# A nanobody against a Comamonas cupin protein

The surface this nanobody covers, on a cupin domain-containing protein from Comamonas, spans a short helix, neighbouring loops and parts of the strands beside them.

Target sequence: MEETELNQSQDFIEAAAVPLRTKPSKYPKIFAQRMTGRDKQPIGYLLGITHFGVKLTTIHPGSISALHHQHTLQDDLIYVLEGEFTHYTGTQKHIFKSGMRAGFRAGGQAYHLRNFSESDATYIEIGNRIDGHAVIYLEDDLVALMDADGKWSFEQKNGQPY

Starting nanobody: QVQLVESGGGLVRTGGSLRLSCAASGSVDSVAVWKWYRQAPGLQREWIATIYKRRPIKYASSVEGRFTGSRENEETVYLYLNNLEPEDTAVYYCEVVDLSRKEDYWGQGTQVTVSS

The predicted pose of the binder on its target:
Amino acid sequence: MEETELNQSQDFIEAAAVPLRTKPSKYPKIFAQRMTGRDKQPIGYLLGITHFGVKLTTIHPGSISALHHQHTLQDDLIYVLEGEFTHYTGTQKHIFKSGMRAGFRAGGQAYHLRNFSESDATYIEIGNRIDGHAVIYLEDDLVALMDADGKWSFEQKNGQPY
Amino acid sequence: QVQLVESGGGLVRTGGSLRLSCAASGSVDSVAVWKWYRQAPGLQREWIATIYKRRPIKYASSVEGRFTGSRENEETVYLYLNNLEPEDTAVYYCEVVDLSRKEDYWGQGTQVTVSS
């Protein structure tokens, strides 16, 4: 690849042209299977951004964005690009449509999204990367932990592995 | 409230086939999303297939090529189980996601037993 093409790839890209992530879920199988029907495109990584993640996520009809969860150290921002979601935060729910945004600060309320529409719905998700960050799942015996290399591991809430 | 009833389970020999059905007691959304699961004794529930109205059916890798889902109508879906193995022994459950009502419904399950 020529240097110019690489620099253009690193500096700007059209989000719809980013390839889907093909790696299998790193969640334990019993949880991964509840999050089927979503596709992720790792925009930030392909642009060379390493201090935070930027993903375009597509959620098929009936599917969820993630299990209901809370961040300990990382902030997260979701910007709905297309379609409609039912947004669950704490004990509340709201309809999120194209153009709406939500921020989920570290230590803030748990959340997730679900697509109850007949069409795919999409959002951009931006979140920073912090060594020692945990994701705590409210309704599941699951904790996700981020290490210094940006890799996830998964445990039960009592610290035992899966 | 919609009730789902699975049927078609039973005892079958290794290599055999069964057709499971899941029927709703009332109307569900014409574009509802149907899912099949199974739970073997002592194990967690395992997702098997998702049946969409307007998308290809998605299968778990453990059953792809052997199991086939289909939508009969707005109230009934099938799961065809082929080339069954003892490891396929489980209670098979269906779920429907009614998109317009924003609700999930679950069945009680049907037992499939594969003898060697």
């Amino acid at each position: 690849m020529e240097e110019t093409e690489l620099n253009q790839s690193q500096d700007f890209i059209e989000a719809a042209a980013v390839p889907l992530r093909t790696k299998p879920s790193k969640y334990p199988k019993i949880f991964a299977q509840r999050m089927t029907g979503r596709d992720k495109q790792p925009i930030g990584y392909l642009l060379g951004i390493t201090h935070f993640g930027v993903k375009l996520t597509t959620i098929h009809p009936g599917s969820i964005s993630a299990l209901h969860h809370q961040h300990t150290l990382q902030d997260d921002l979701i910007y709905v690009l297309e379609g409609e979601f039912t947004h669950y935060t704490g004990t509340q729910k709201h309809i999120f449509k194209s153009g709406m945004r939500a921020g989920f600060r570290a230590g803030g309320q748990a959340y997730h999204l679900r697509n109850f529409s007949e069409s795919d719905a999409t959002y951009i998700e931006i979140g920073n990367r912090i060594d020692g960050h945990a994701v705590i799942y409210l309704e599941d015996d699951l904790v996700a932990l981020m290490d210094a290399d940006g890799k996830w591991s998964f445990e039960q809430k009592n610290g035992q592995p899966y | 409230q919609v009730q789902l009833v699975e049927s078609g389970g039973g005892l079958v020999r290794t290599g055999g086939s069964l057709r499971l059905s899941c029927a709703a007691s009332g109307s569900v959304d014409s574009v509802a999303v149907w899912k099949w699961y199974r739970q073997a004794p002592g194990l967690q529930r395992e997702w098997i297939a998702t049946i969409y109205k307007r998308r290809p059916i998605k299968y778990a890798s453990s059953v792809e090529g052997r199991f086939t889902g289909s939508r009969e109508n707005e109230e009934t879906v099938y799961l065809y189980l082929n080339n069954l193995e003892p490891e396929d022994t489980a209670v098979y459950y269906c779920e429907v996601v009614d998109l317009s009502r924003k609700e999930d419904y679950w069945g009680q399950g049907t037992q499939v037993t594969v003898s060697s």

Every structure and outcome here is a computed prediction, untested by experiment. Numbering runs sequentially along each chain, without an antibody scheme. Mutations are always in the nanobody, and each candidate is built on and compared with the template, the best design so far.

## Aspartate 98 to asparagine, leucine 99 to isoleucine

Problem: Summarise the predicted binding consequence of these CDR3 mutations.

Solution: Greatly reduced binding is predicted. In the template, Leu99 lies against target Pro61, Phe116 and Glu118, while Asp98 grazes Phe116. The candidate has no reliable placement. Isoleucine's earlier branching may fit poorly, but the lost charge could also matter.

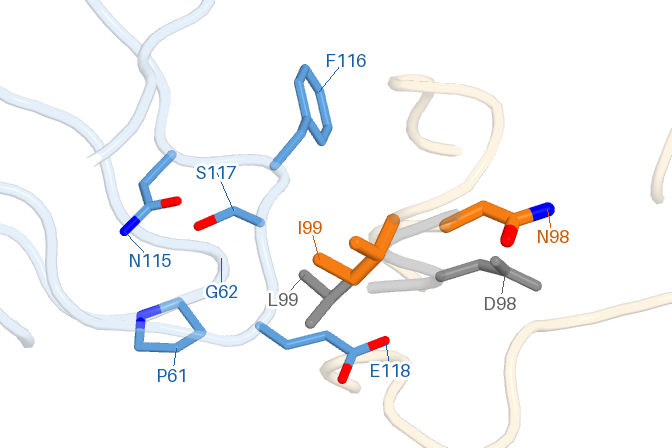
Aspartate 98 to asparagine and leucine 99 to isoleucine near target Pro61, Phe116 and Glu118, with old side chains gray, new ones orange and target residues blue. These views use one predicted model apiece and draw its polar contacts as dashes; the text follows the consensus of the predictions, so the two can differ.

## Valine 31 to proline

Problem: Does this CDR1 mutation weaken predicted binding?

Solution: No, it strengthens it. Proline touches target Glu118 as valine does, and may help by stiffening the loop. Nanobody Lys102 gains a hydrogen bond to target Thr86, while Glu46 and Leu99 lose packing against target Lys29 and Pro61, respectively. Pro31 joins the template.

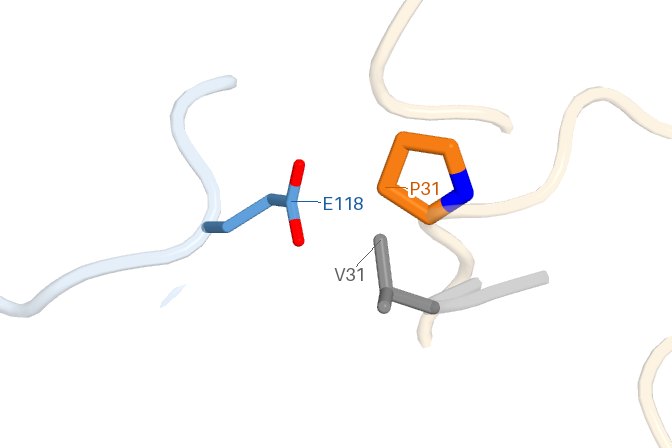
Valine 31 to proline beside target Glu118.

## Arginine 54 to serine

Problem: Could you check whether this CDR2 mutation gives the target a stronger partner?

Solution: No, a roughly equivalent one is predicted. Arg54 only brushes target Glu118, and serine makes no lasting contact. Nanobody Lys53 gains a salt bridge to Glu118, perhaps compensating. The template stays.

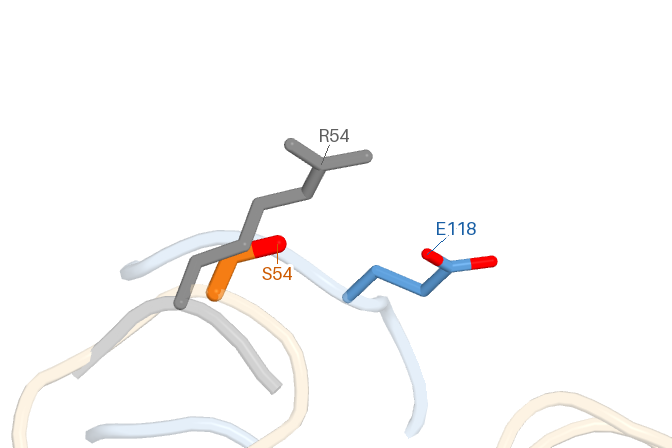
Arginine 54 to serine near target Glu118.

## Proline 31 to arginine, arginine 55 to tryptophan

Problem: What do these mutations mean for binding?

Solution: Much weaker binding is expected, with no dependable pose. In the template, Pro31 touches target Glu118, while CDR2 Arg55 lies against and hydrogen-bonds to target His60 and pairs with Asp120. Tryptophan cannot supply that charge, though losing the proline may also hurt.

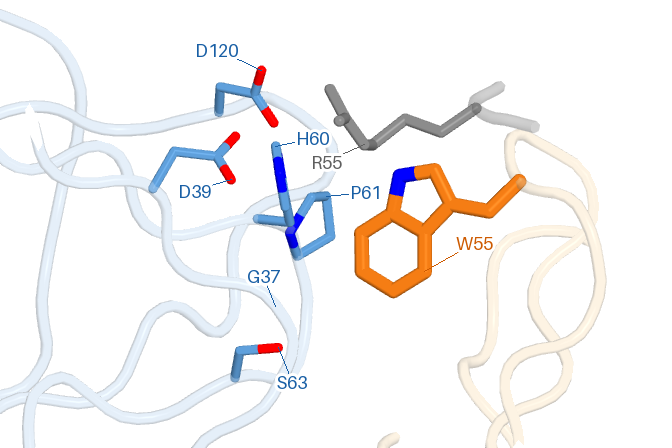
Arginine 55 to tryptophan near target His60 and Asp120.

## Arginine 54 to phenylalanine, glutamate 103 to proline

Problem: Do these mutations weaken predicted binding?

Solution: Yes, severely, and the complex becomes uncertain. Arg54 and CDR3 Glu103 merely skim target Glu118 and Phe116, respectively, so lost contacts explain little. Since serine is tolerated at 54, aromatic bulk there or a proline-distorted CDR3 is a likelier cause than losing arginine.

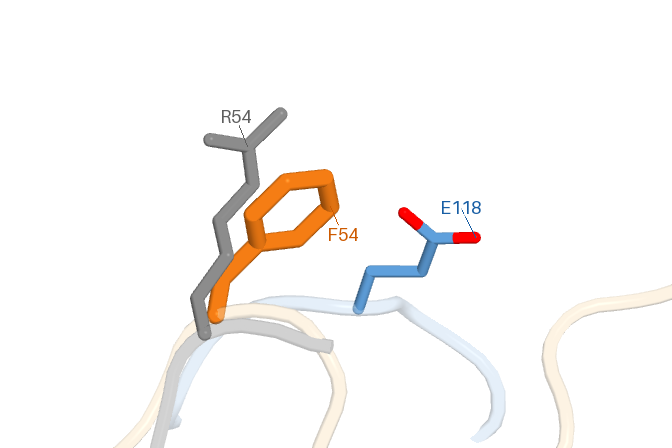
Arginine 54 to phenylalanine near target Glu118.

## Arginine 55 to isoleucine, leucine 99 to isoleucine

Problem: If you have time, could you check whether this pair makes a stronger partner?

Solution: No, a far weaker one is predicted, without a credible pose. Isoleucine cannot reproduce Arg55's polar bonds to target His60 and Asp120, and it reshapes the side chain meeting target Phe116 and Glu118 at 99. Both positions figure in earlier setbacks, but neither is changed alone.

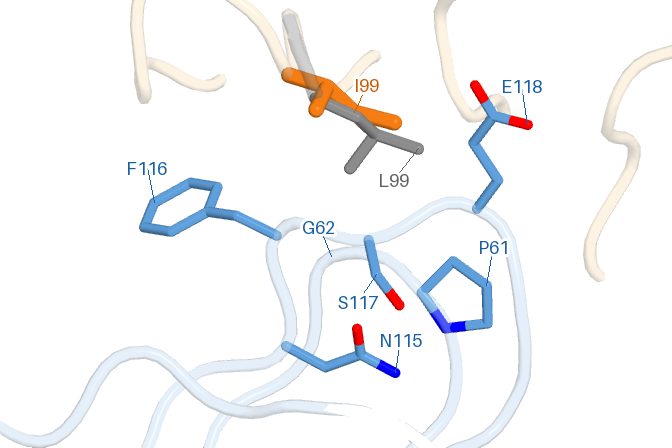
Leucine 99 to isoleucine near target Phe116 and Glu118.

## Valine 33 to proline, lysine 58 to arginine

Problem: Summarise how these mutations affect binding.

Solution: The prediction is enhanced binding. In CDR2, Lys58 just reaches target Thr36 and Gly37, whereas arginine's broad charged tip hydrogen-bonds to the Thr36 backbone and forms a salt bridge with Asp39. In CDR1, proline touches target Pro61 more lightly than valine and grazes Gly62. Nanobody Arg55 also gains a bridge to Asp39, and Val97 gains packing against Gly62. The mutations share the credit and both enter the template.

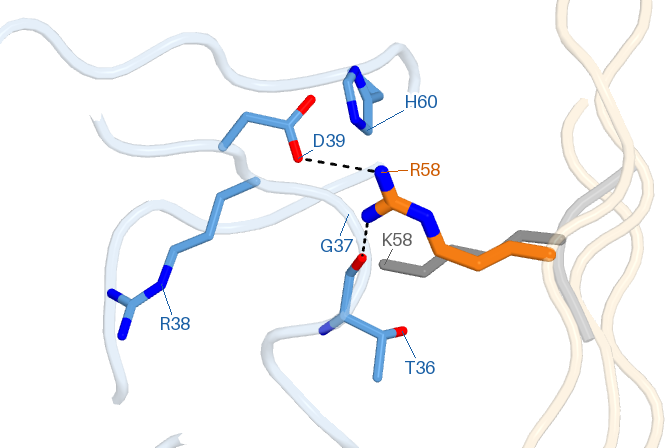
Lysine 58 to arginine near target Thr36, Gly37 and Asp39.

## Tryptophan 34 to phenylalanine, isoleucine 57 to asparagine

Problem: Does this CDR1 and CDR2 pair weaken predicted binding?

Solution: No, it strengthens it. Neither position holds a contact with the target, before or after. Nanobody Ser30 even loses a hydrogen bond to target Glu118, and Arg55 its bridge to Asp39. The contacts do not explain the gain, which may arise within the nanobody. Both mutations carry forward.

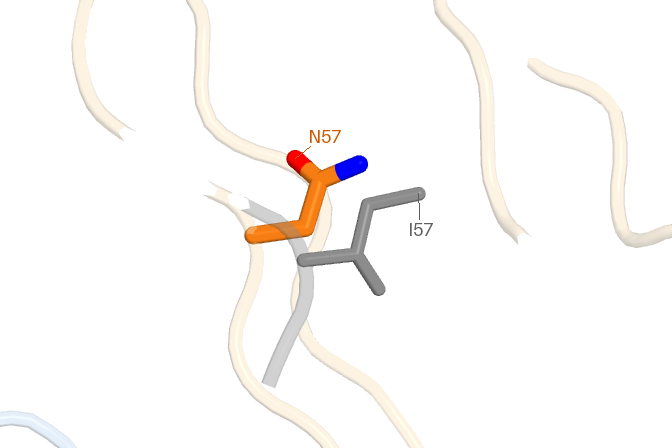
Isoleucine 57 to asparagine, with no target residue close enough to draw.

## Threonine 50 to aspartate

Problem: Could you check whether this CDR2 mutation yields a stronger partner?

Solution: No, the modelled partner is weaker. Aspartate turns a faint touch with target Thr36 into a hydrogen bond, and nanobody Pro31 and Ala32 gain packing around target Pro61. However, nanobody Gln44, Tyr52 and Lys53 lose interactions with target Ile30, His60 and Glu118, respectively. The new bond seems to cost a shift in the wider fit.

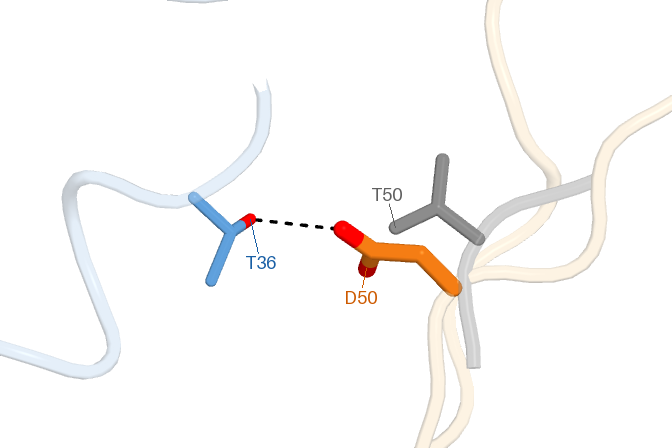
Threonine 50 to aspartate beside target Thr36.

## Arginine 58 to methionine, lysine 102 to phenylalanine

Problem: What is the binding consequence of these mutations?

Solution: Sharply reduced binding is predicted. Met58 rests against target Gly37 but gives up the Asp39 salt bridge. In CDR3, Phe102 still meets target Phe116 but loses lysine's hydrogen bond to Thr86. Nonpolar contact apparently cannot replace these polar links.

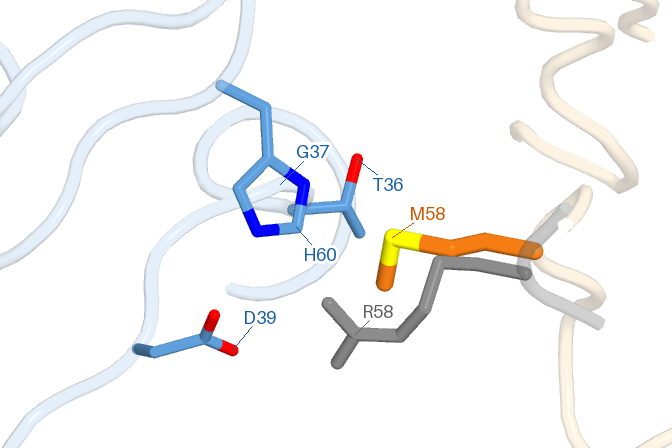
Arginine 58 to methionine near target Gly37 and Asp39.

## Alanine 32 to serine, arginine 58 to lysine

Problem: Do these mutations weaken predicted binding?

Solution: Yes, they do. Lysine keeps the bridge to target Asp39, and CDR1 position 32 has no stable target contact either way. Nanobody Pro31 and Leu99 gain packing, but Tyr52 loses its hydrogen bond to target His60 and Lys53 its bridge to Glu118. Arginine's shape may matter beyond its charge, or serine may disturb CDR1.

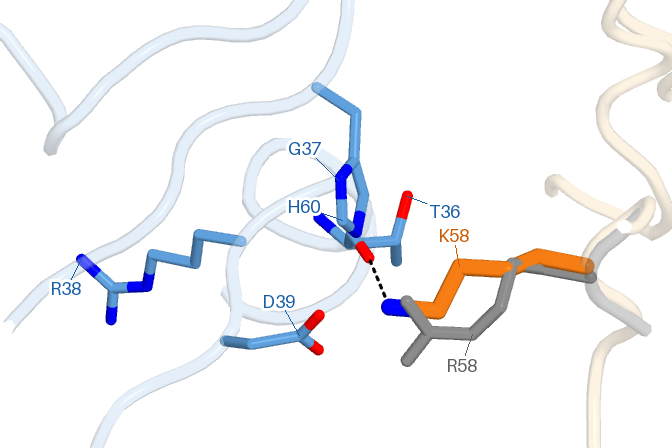
Arginine 58 to lysine near target Thr36 and Asp39.

## Tyrosine 52 to asparagine, arginine 58 to asparagine

Problem: Would you check whether these CDR2 mutations make a stronger partner?

Solution: No, a much weaker one is expected. Tyr52 hydrogen-bonds to target His60 and lies against it and Pro61, while Arg58 pairs with Asp39. Neither asparagine keeps hold of the target, probably for lack of reach. Nanobody Leu99 regains contact with Pro61, which is not enough.

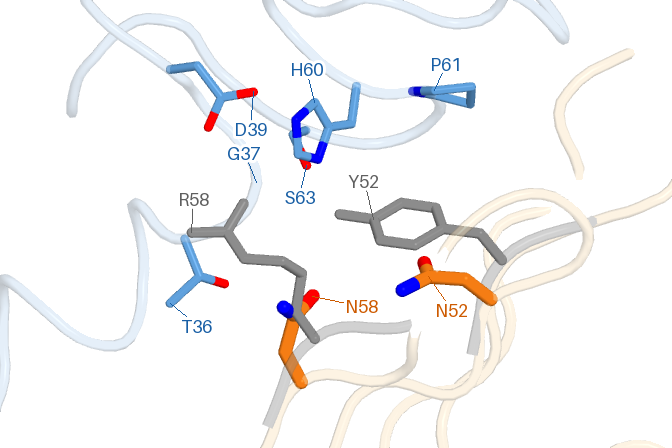
Tyrosine 52 to asparagine and arginine 58 to asparagine near target Asp39, His60 and Pro61.

## Proline 33 to phenylalanine

Problem: Summarise this CDR1 mutation's effect on binding.

Solution: Predicted binding falls steeply, and no trustworthy pose emerges. Pro33 sits against target Pro61, as valine does in the starting design. Both are compact, so the large ring probably crowds this target loop.

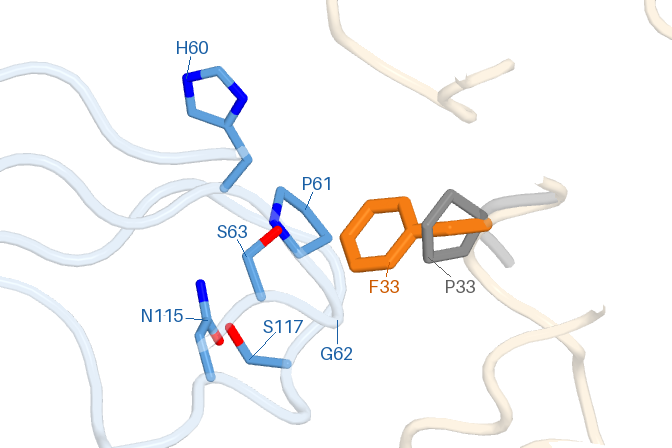
Proline 33 to phenylalanine, laid onto the template's pose, near target His60, Pro61 and Gly62.

## Arginine 58 to valine, aspartate 104 to lysine

Problem: Does this pair weaken predicted binding?

Solution: Yes, greatly, leaving the placement unresolved. In the template, Arg58 pairs with target Asp39 and CDR3 Asp104 with target Arg114. Valine removes one charge and lysine reverses the other, plausibly repelling Arg114.

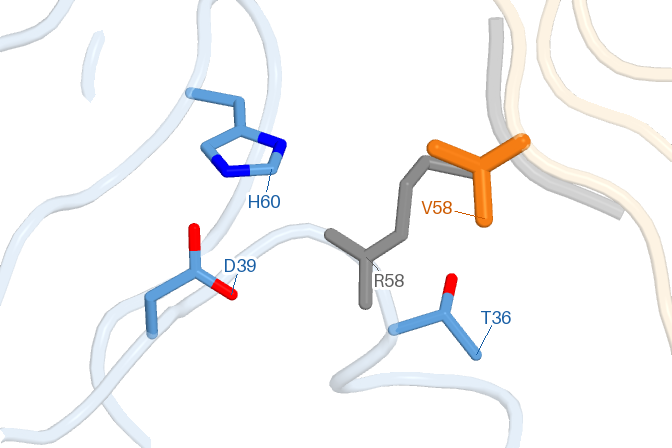
Arginine 58 to valine, laid onto the template's pose, near target Thr36 and Asp39.

## Tyrosine 52 to serine, aspartate 104 to glycine

Problem: If you have time, could you check whether these mutations give a stronger partner?

Solution: No, a far weaker one is predicted, with no convincing arrangement. Serine lacks the ring that covers target His60 and Pro61, and glycine has no side chain to pair with target Arg114. Either loss could be responsible.

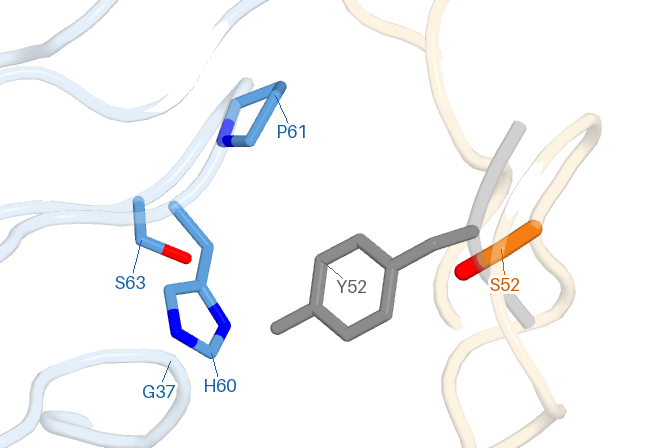
Tyrosine 52 to serine near target His60 and Pro61.

## Tyrosine 52 to methionine, aspartate 98 to threonine

Problem: Summarise the binding consequence of this pair.

Solution: Strongly reduced binding is predicted, and the pose is uncertain. Methionine offers bulk but neither tyrosine's flat ring nor its hydroxyl for target His60. Asp98 only grazes target Phe116, yet may help shape CDR3, so the blame cannot be assigned.

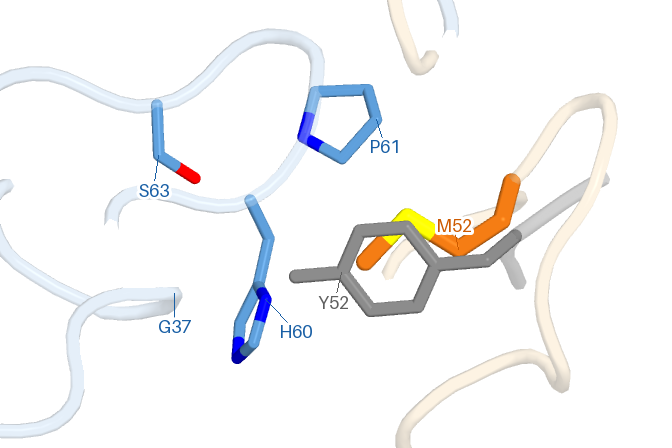
Tyrosine 52 to methionine near target His60 and Pro61.

## What this target wants

The best design carries valine 31 to proline, valine 33 to proline, tryptophan 34 to phenylalanine, isoleucine 57 to asparagine and lysine 58 to arginine. It is predicted to bind far better than the start, with a confidently modelled interface.

Final nanobody: QVQLVESGGGLVRTGGSLRLSCAASGSVDSPAPFKWYRQAPGLQREWIATIYKRRPNRYASSVEGRFTGSRENEETVYLYLNNLEPEDTAVYYCEVVDLSRKEDYWGQGTQVTVSS

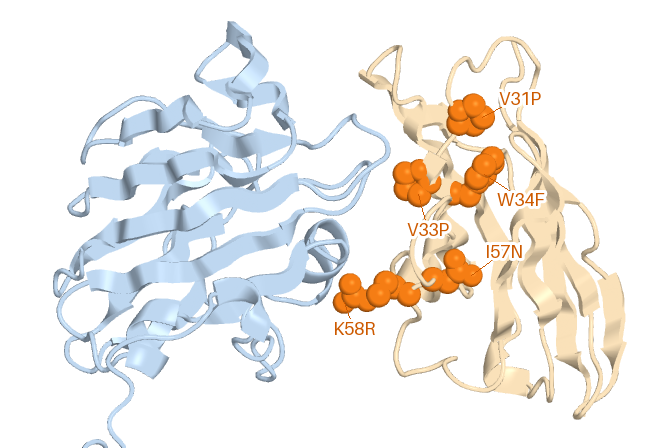
The final complex, with the target pale blue, the nanobody pale orange and side chains that differ from the start as orange spheres.

The predictions favor a positively charged CDR2 facing the target's acidic residues: Arg58 for Asp39, Arg55 for Asp120, and Lys53 and Arg54 for Glu118, although 54 tolerates serine. Around target His60 and Pro61, they favor the ring and hydroxyl of Tyr52 and a compact residue at 33, with proline at nearby 31.

In CDR3, they favor keeping Val97 and Leu99 against target Phe116, Lys102 for Thr86 and Asp104 for Arg114. Framework residues 44 to 47, never mutated here, hold the target helix at Lys29, Ile30 and Gln33.

The clearest things to avoid are a bulky ring at 33 and aspartate at 50, each tested alone. Replacing Tyr52, Arg55, Arg58, Asp98, Leu99, Lys102 or Asp104 also looks unfavorable in the predictions, though that evidence comes from paired mutations.